The target was an (S)-ureidoglycine aminohydrolase cupin domain-containing protein from Microbacteriaceae, and the sequence used may represent a single domain of it.

Target sequence: MAIVCRTGNVTRADQTETPLELPLADPLGADIATTYLEVFSGKASSLDVGIWETDPGRSRWEFTDSGEVIYVISGRMTVTEDGKDAQQIEPGDLVIFPVGWKGFWEVTEPLKKVYVIFE

The binder was a helical miniprotein of 92 residues.

Starting sequence: SYRRLSLDELLEEIRAAGGLLANHAEDPEKADDLREAIGDVVGARSPEEFKEYARDFNRAFRRALMGAVGMPKDLQRRLADSRLNVADLLNQ

Predicted structure:
């Protein structure tokens, strides 16, 4: 049976609050509040899918043994891979962080995304 | 500088870091799954069994990370370092 999430109906009050912290990511400066709702996840699954929201802030991200596909529902950020030019990310963008991507996320407007974490 | 762990050191780090994460996971099913994966990988009896169970451990560890709360900064750093050591082993 298809799993349907109406993402426009998901608010931060419907999500689990968690601070951004290692080993997921390293906030660089002030604490960063985030929230998430898992839509699909399983012990044997190679995919984790959900909704994630974050307050603005700068953080270090390292995708060592998994990658992440995101679809940005709202908000804005800049992502900068080590040794590369910054990339602007806007609402409606599909973004892929391949396994091995290491860099910085700088969220400039509160950001909401669909995420798919994959191996 | 980077130091590669021996197998015994890696297994002890899996038990220690994995157990700490399981204690901070808010979802009891994720905590139980992680504890099971730790037991499996520590008890592996062959290189083939170890690789399978280490992969399962990494999945359980990743799932538990999303909902982990209340970790002190030094624990957060330890978990990040432990993840790197396991990833290095699996990429060999």
């Amino acid at each position: 049976m298809a799993i349907v999430c109406r993402t426009g109906n998901v608010t931060r009050a419907d999500q689990t609050e968690t601070p951004l912290e290692l080993p997921l990511a390293d906030p660089l400066g002030a604490d960063i509040a985030t929230t998430y709702l898992e839509v699909f996840s399983g012990k044997a699954s190679s995919l984790d899918v959900g909704i994630w929201e974050t307050d603005p802030g700068r953080s270090r991200w390292e995708f060592t043994d998994s990658g992440e596909v995101i679809y940005v529902i709202s908000g804005r950020m800049t992502v900068t891979e080590d040794g590369k030019d910054a990339q602007q990310i806007e609402p409606g963008d599909l973004v892929i962080f391949p396994v091995g991507w290491k860099g910085f996320w700088e969220v400039t407007e509160p950001l909401k995304k669909v995420y798919v974490i994959f191996e | 500088s980077y130091r590669r762990l021996s197998l015994d050191e890696l297994l002890e780090e899996i038990r220690a870091a994995g157990g700490l994460l399981a204690n901070h996971a808010e979802d009891p099913e994720k905590a139980d799954d992680l504890r099971e994966a730790i037991g499996d990988v520590v008890g592996a009896r062959s290189p083939e069994e170890f690789k399978e169970y280490a992969r399962d451990f990494n999945r359980a560890f990743r799932r538990a990370l999303m909902g982990a709360v209340g970790m002190p900064k030094d624990l957060q750093r330890r978990l990040a370092d432990s993840r790197l050591n396991v990833a290095d082993l699996l990429n060999q």

The site on the target spanned strands and loops. It included a nonpolar loop stretch from Leu22 to Leu24, a polar loop from Ser41 to Ser46, and the acidic residues Glu38, Asp48, Glu62, Asp65 and Glu119. All structures and binding effects described here were predicted by computation, not measured in a laboratory. Each step altered the current lead, meaning the best design so far, and was judged against it.

## Step 1: R59A

Arg59, in helix 3 of the binder, lay against target Glu119 and formed a salt bridge with it. With alanine in its place, the design ranked lower and was set aside. The variant could not be placed reliably on the target, so its contacts were unknown, but a methyl group offers neither the charge nor the reach for that bridge.

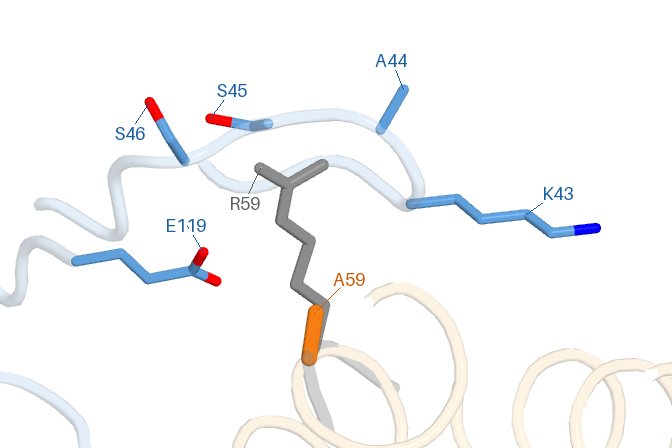
R59A overlaid on the lead's pose near target Lys43 to Ser46 and Glu119, with the old side chain in gray, the new one in orange and target residues in blue. In every panel, a dashed line is a polar contact in that particular model; only those that persist from model to model count as bonds in the text.

## Step 2: R59E

The next replacement reversed the charge of the same arginine, the partner of target Glu119. Computed binding went down, and the lead was unchanged. No dependable model of the complex emerged, although an acid facing Glu119 would be expected to turn attraction into repulsion.

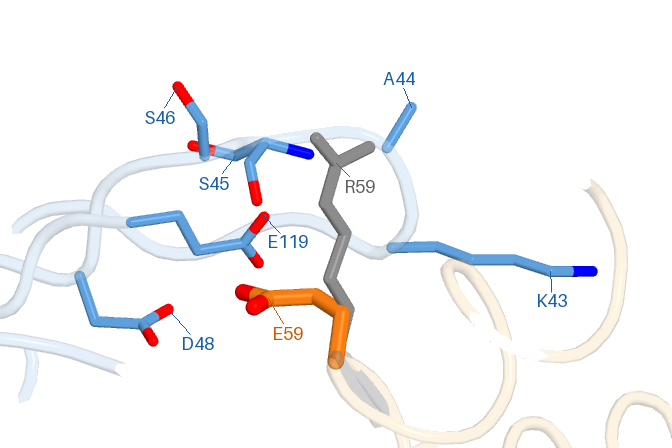
R59E superimposed on the lead's pose, with target Lys43 to Ser46, Asp48 and Glu119.

## Step 3: R83V

In binder helix 4, Arg83 formed a salt bridge with target Asp65. Replacing it with valine was predicted to destabilize the complex, so arginine stayed. The variant's position was uncertain; the likely cost was the ion pair, which a short nonpolar side chain cannot form.

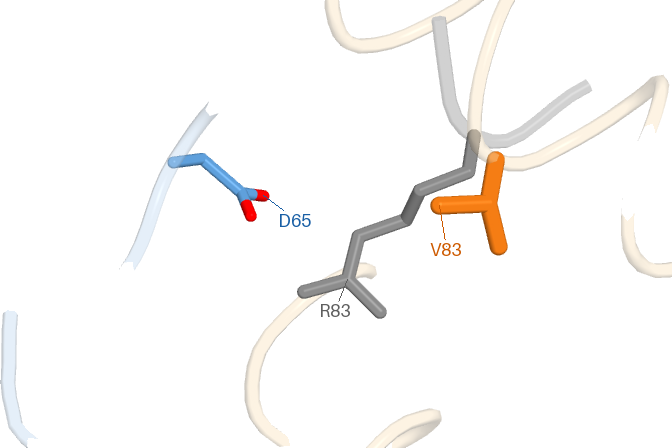
R83V beside target Asp65.

## Step 4: R63D + R77F

Binder Arg63, in helix 3, hydrogen-bonded to target Ser41 and rested against Gly42 and Lys43, while binder Arg77, in helix 4, only grazed target Leu22. Changing them to aspartate and phenylalanine, respectively, gave a lower-ranking design that was not kept. Its contacts could not be established, and the effects of the two replacements could not be separated.

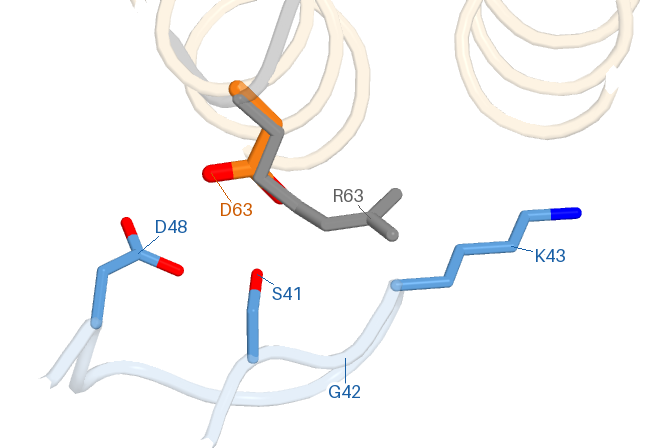
R63D overlaid on the lead's pose near target Ser41 to Lys43 and Asp48.

## Step 5: R63E

Here Arg63 alone was changed, putting glutamate against the target's Ser41 to Lys43 segment. The variant ranked below the lead and was dropped. It yielded no trustworthy structure. Loss of the loop contacts was a plausible cause, perhaps compounded by bringing an acid near target Asp48.

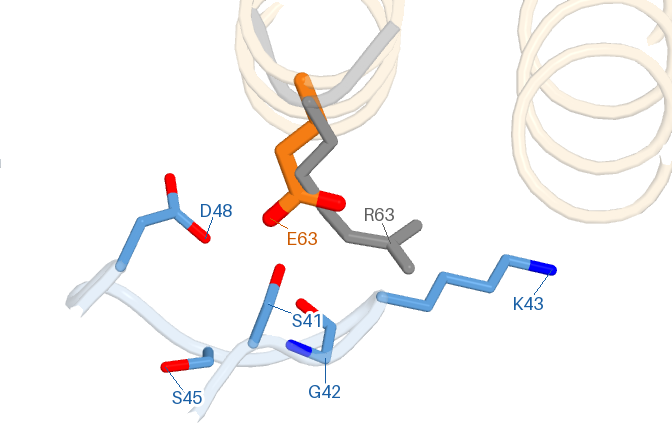
R63E on the lead's pose, with target Ser41 to Lys43, Ser45 and Asp48.

## Step 6: D33S + R59I

Serine replaced binder Asp33, a helix 2 residue in marginal contact with target Lys43, and isoleucine replaced Arg59, which paired with target Glu119. Computed binding fell, and neither replacement was retained. The binding geometry was unresolved. The result agreed with the earlier losses at position 59, though a contribution from D33S could not be excluded.

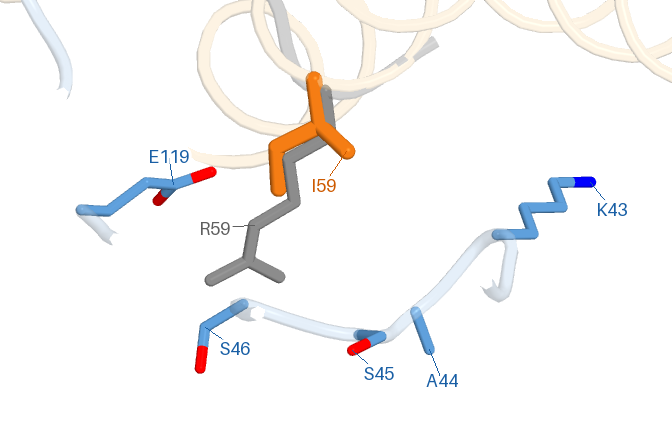
R59I superimposed on the lead's pose near target Lys43 to Ser46 and Glu119.

## Step 7: A80F

Ala80, in binder helix 4, sat against target Pro23. With the much larger phenylalanine there, the design ranked about the same, and the lead kept alanine. The ring maintained contact with Pro23 and also reached target Leu22 and Glu62. The position apparently had room for bulk, but the wider contact brought no clear predicted benefit.

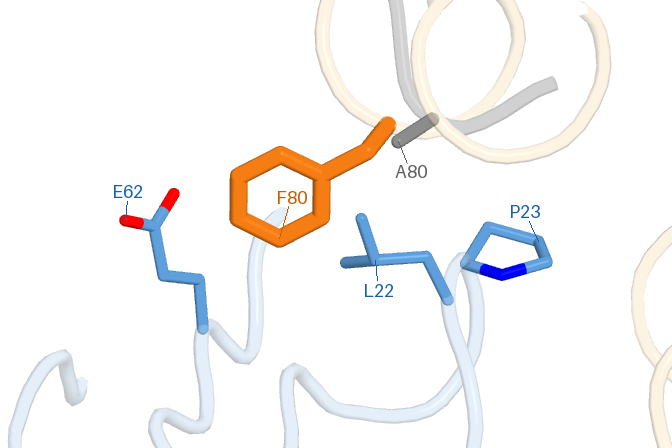
A80F with target Leu22, Pro23 and Glu62.

## Step 8: R59K

Lysine in place of binder Arg59 preserved the positive charge that had paired with target Glu119. The replacement was predicted to destabilize the complex and was discarded. No reliable arrangement was obtained, but charge alone seemed insufficient. Arginine reaches slightly farther than lysine, and its flat guanidinium group can engage both oxygens of a carboxylate, which may explain why every alternative tried here fared worse.

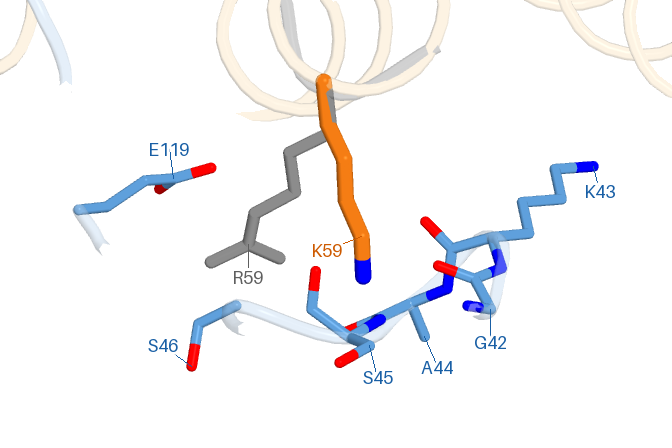
R59K overlaid on the lead's pose, with target Gly42 to Ser46 and Glu119.

## Step 9: R63H

Histidine, which can also form hydrogen bonds, replaced binder Arg63 where it met target Ser41, Gly42 and Lys43. The design ranked lower, leaving the lead as it was. Its placement was too doubtful to assign contacts. Being shorter and mostly uncharged, histidine probably could not reproduce arginine's hold on the loop.

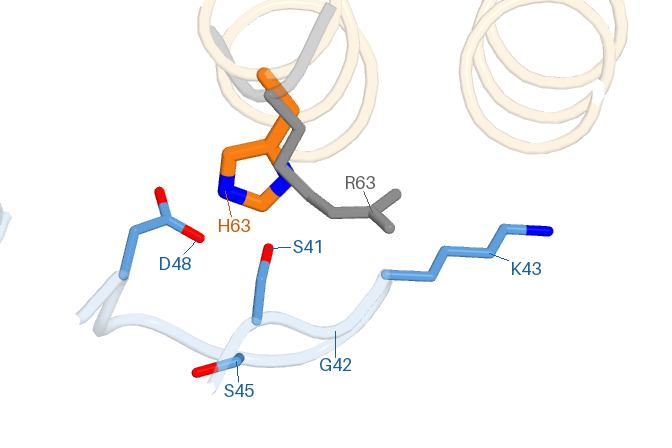
R63H on the lead's pose near target Ser41 to Lys43, Ser45 and Asp48.

## Step 10: R63M

Binder Arg63 both lay along target Gly42 and Lys43 and hydrogen-bonded to Ser41. When the long, flexible methionine replaced it, computed binding went down and the variant was set aside. Without a credible model of the complex, the tentative inference was that length could not substitute for a charged, hydrogen-bonding tip.

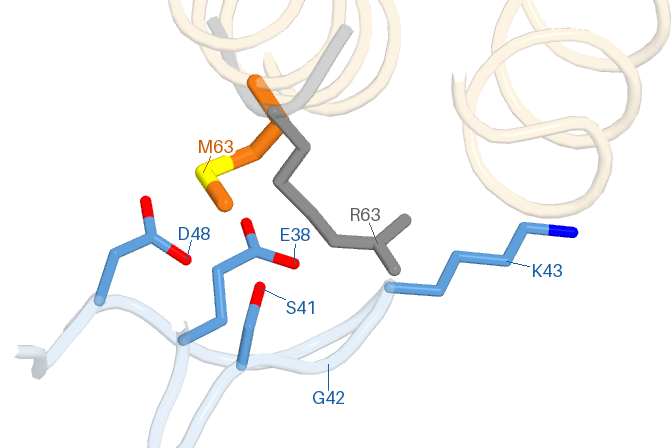
R63M superimposed on the lead's pose, with target Glu38, Ser41 to Lys43 and Asp48.

## Step 11: R63V

Valine put a compact, branched side chain where binder Arg63 had reached the target's Ser41 to Lys43 segment. This variant ranked lower, and arginine was retained. Its contacts also remained undetermined. Since acidic, aromatic and aliphatic replacements had all lost ground, the position appeared to need arginine's combination of reach, charge and hydrogen bonding.

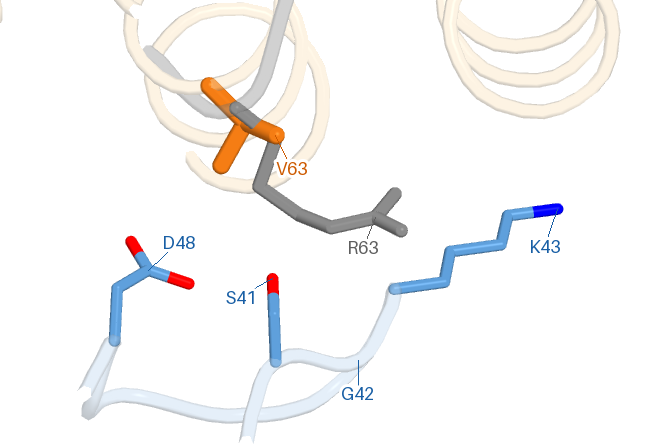
R63V overlaid on the lead's pose near target Ser41 to Lys43 and Asp48.

## Step 12: K30L

Lys30, in binder helix 2, formed a salt bridge with Glu38 on a target strand. Leucine there was predicted to destabilize the complex, so the starting design remained the current lead. The variant could not be positioned with confidence, but removing the positive partner of Glu38 was the simplest explanation.

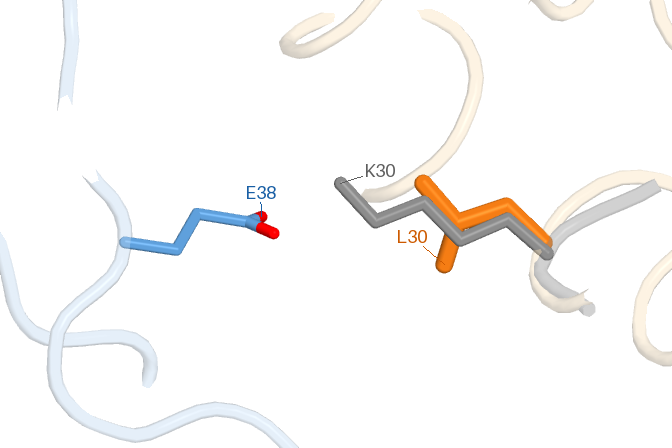
K30L on the lead's pose beside target Glu38.

## Step 13: E26K + L84V

Binder Glu26, in a loop, only brushed target Thr16, whereas Leu84, in helix 4, rested on target Thr64. With lysine and valine at these respective positions, the design ranked higher and became the current lead.

Lys26 made slight contact with target Thr16 and Glu17, and Val84 scarcely reached Thr64. These contacts did not explain the gain. A more positive binder may have suited the acidic target, but neither replacement was tested alone, so neither could take the credit.

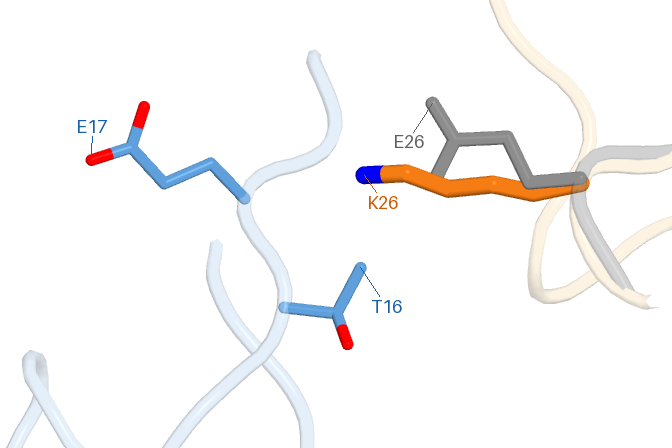
E26K with target Thr16 and Glu17.

## Step 14: V84K

The binder's new Val84, in only glancing contact with target Thr64, was changed to lysine. Computed binding went up sharply, and this variant took over as the current lead.

Lys84 formed a salt bridge with target Glu62, and elsewhere binder Phe61 came to rest against target Pro23. Lysine probably suited the position because its long, charged side chain could pair with an acid, as neither leucine nor valine could. The added nonpolar contact may also have helped.

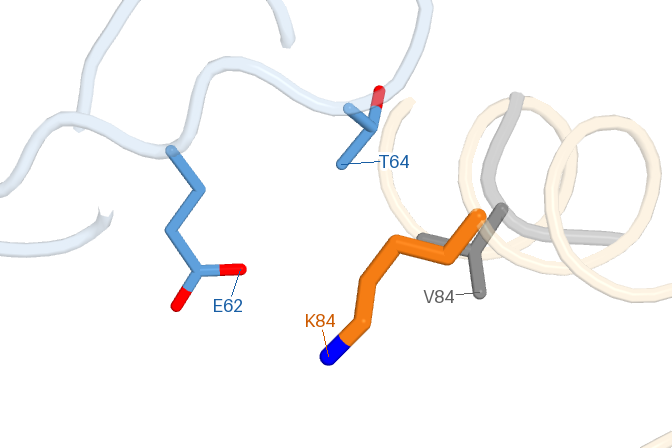
V84K with target Glu62 and Thr64.

## Step 15: S82L

Ser82, in binder helix 4, had no persistent contact with the target. Its replacement by leucine was predicted to stabilize the complex and was carried forward into the current lead.

Leu82 made no lasting target contact either. Elsewhere, binder Asn58 settled against target Asp65, while binder Gln76 lost its hydrogen bond to the backbone of target Leu22. The benefit was presumably indirect: leucine favors helices more than serine does and may have steadied helix 4, although the contacts did not establish this.

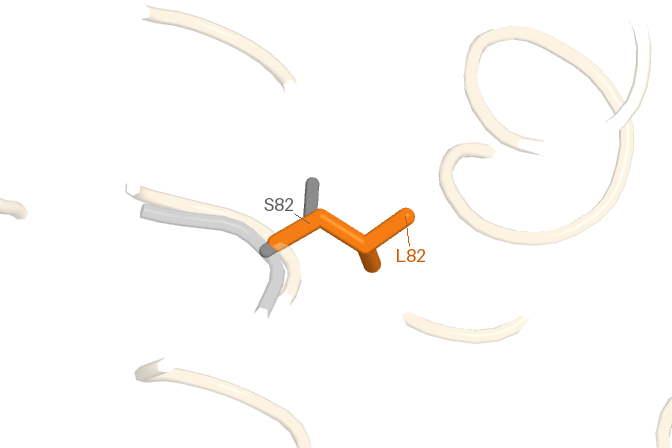
S82L in the binder, with no target residue near enough to be drawn.

## Step 16: N58M + R62Q

Both replacements fell in binder helix 3. Asn58 lay against target Asp65, while Arg62 formed salt bridges with target Asp48 and Glu119 and leaned on Ile117. The variant ranked lower and was not kept.

Met58 still contacted Asp65, but Gln62 only skimmed Asp48 and Ile117. Binder Arg59 lost its bridge to Glu119 and gained hydrogen bonds to target Ser45 and the backbones of Gly42 and Leu47, while binder Arg63 lost its hydrogen bond to the Gly42 backbone. Disruption of this charged network probably outweighed the new bonds, though R62Q was not tested apart from N58M.

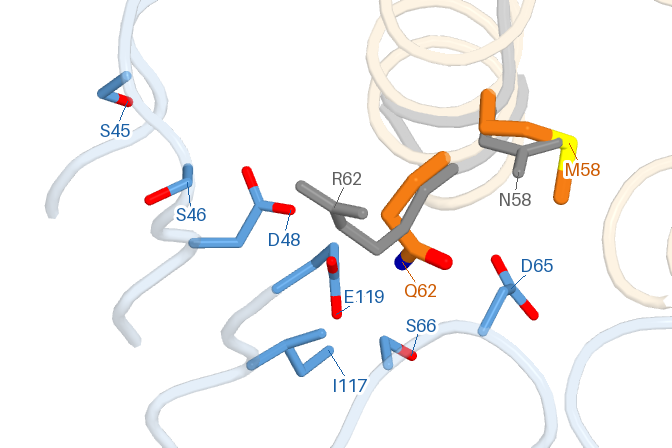
N58M + R62Q with target Ser45, Ser46, Asp48, Asp65, Ser66, Ile117 and Glu119.

## The resulting design

The best design was the lead from step 15. It differed from the start by E26K + S82L + L84K and ranked far higher, and its interface was predicted with confidence.

Final sequence: SYRRLSLDELLEEIRAAGGLLANHAKDPEKADDLREAIGDVVGARSPEEFKEYARDFNRAFRRALMGAVGMPKDLQRRLADLRKNVADLLNQ

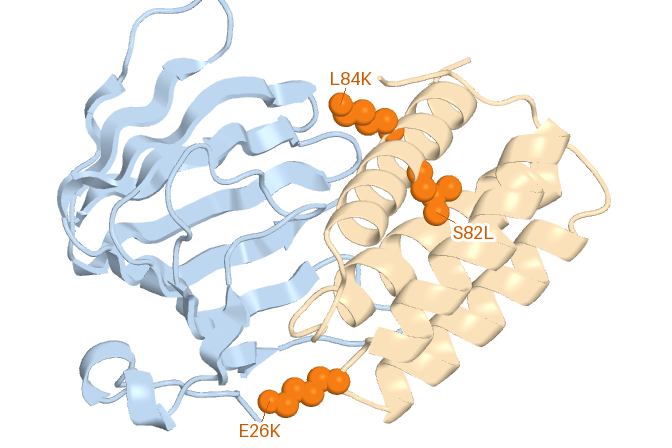
The whole final complex, with the target in pale blue, the binder in pale orange and the side chains that differ from the start as orange spheres.

## What the target wanted from a binder

The predictions favored long, positive side chains opposite the target's acids. In the final model, binder Arg59 paired with target Glu119, Arg62 with Asp48 and Glu119, Lys30 with Glu38, Arg83 with Asp65, Lys84 with Glu62, and Arg77 with Asp26. Binder Arg63 held the target loop at Gly42 and Lys43, and the binder's Asp33 and Glu36 complemented the charge of that lysine.

Nonpolar contact centered on target Pro23, which was surrounded by binder Phe61, Leu65, Leu79 and Ala80. Binder Met66 also lay against target Tyr36, and binder Gln76 hydrogen-bonded to target Glu21. Among these positions only 80 was varied, and alanine and phenylalanine served about equally. Away from direct contact, leucine was preferred to serine at binder position 82.

The predictions argued against removing the positive charges at binder positions 30, 59, 63 and 83, and probably 62, and against treating lysine as equivalent to arginine at 59. They favored keeping those side chains and placing lysine, rather than a nonpolar residue, at position 84, within reach of target Glu62.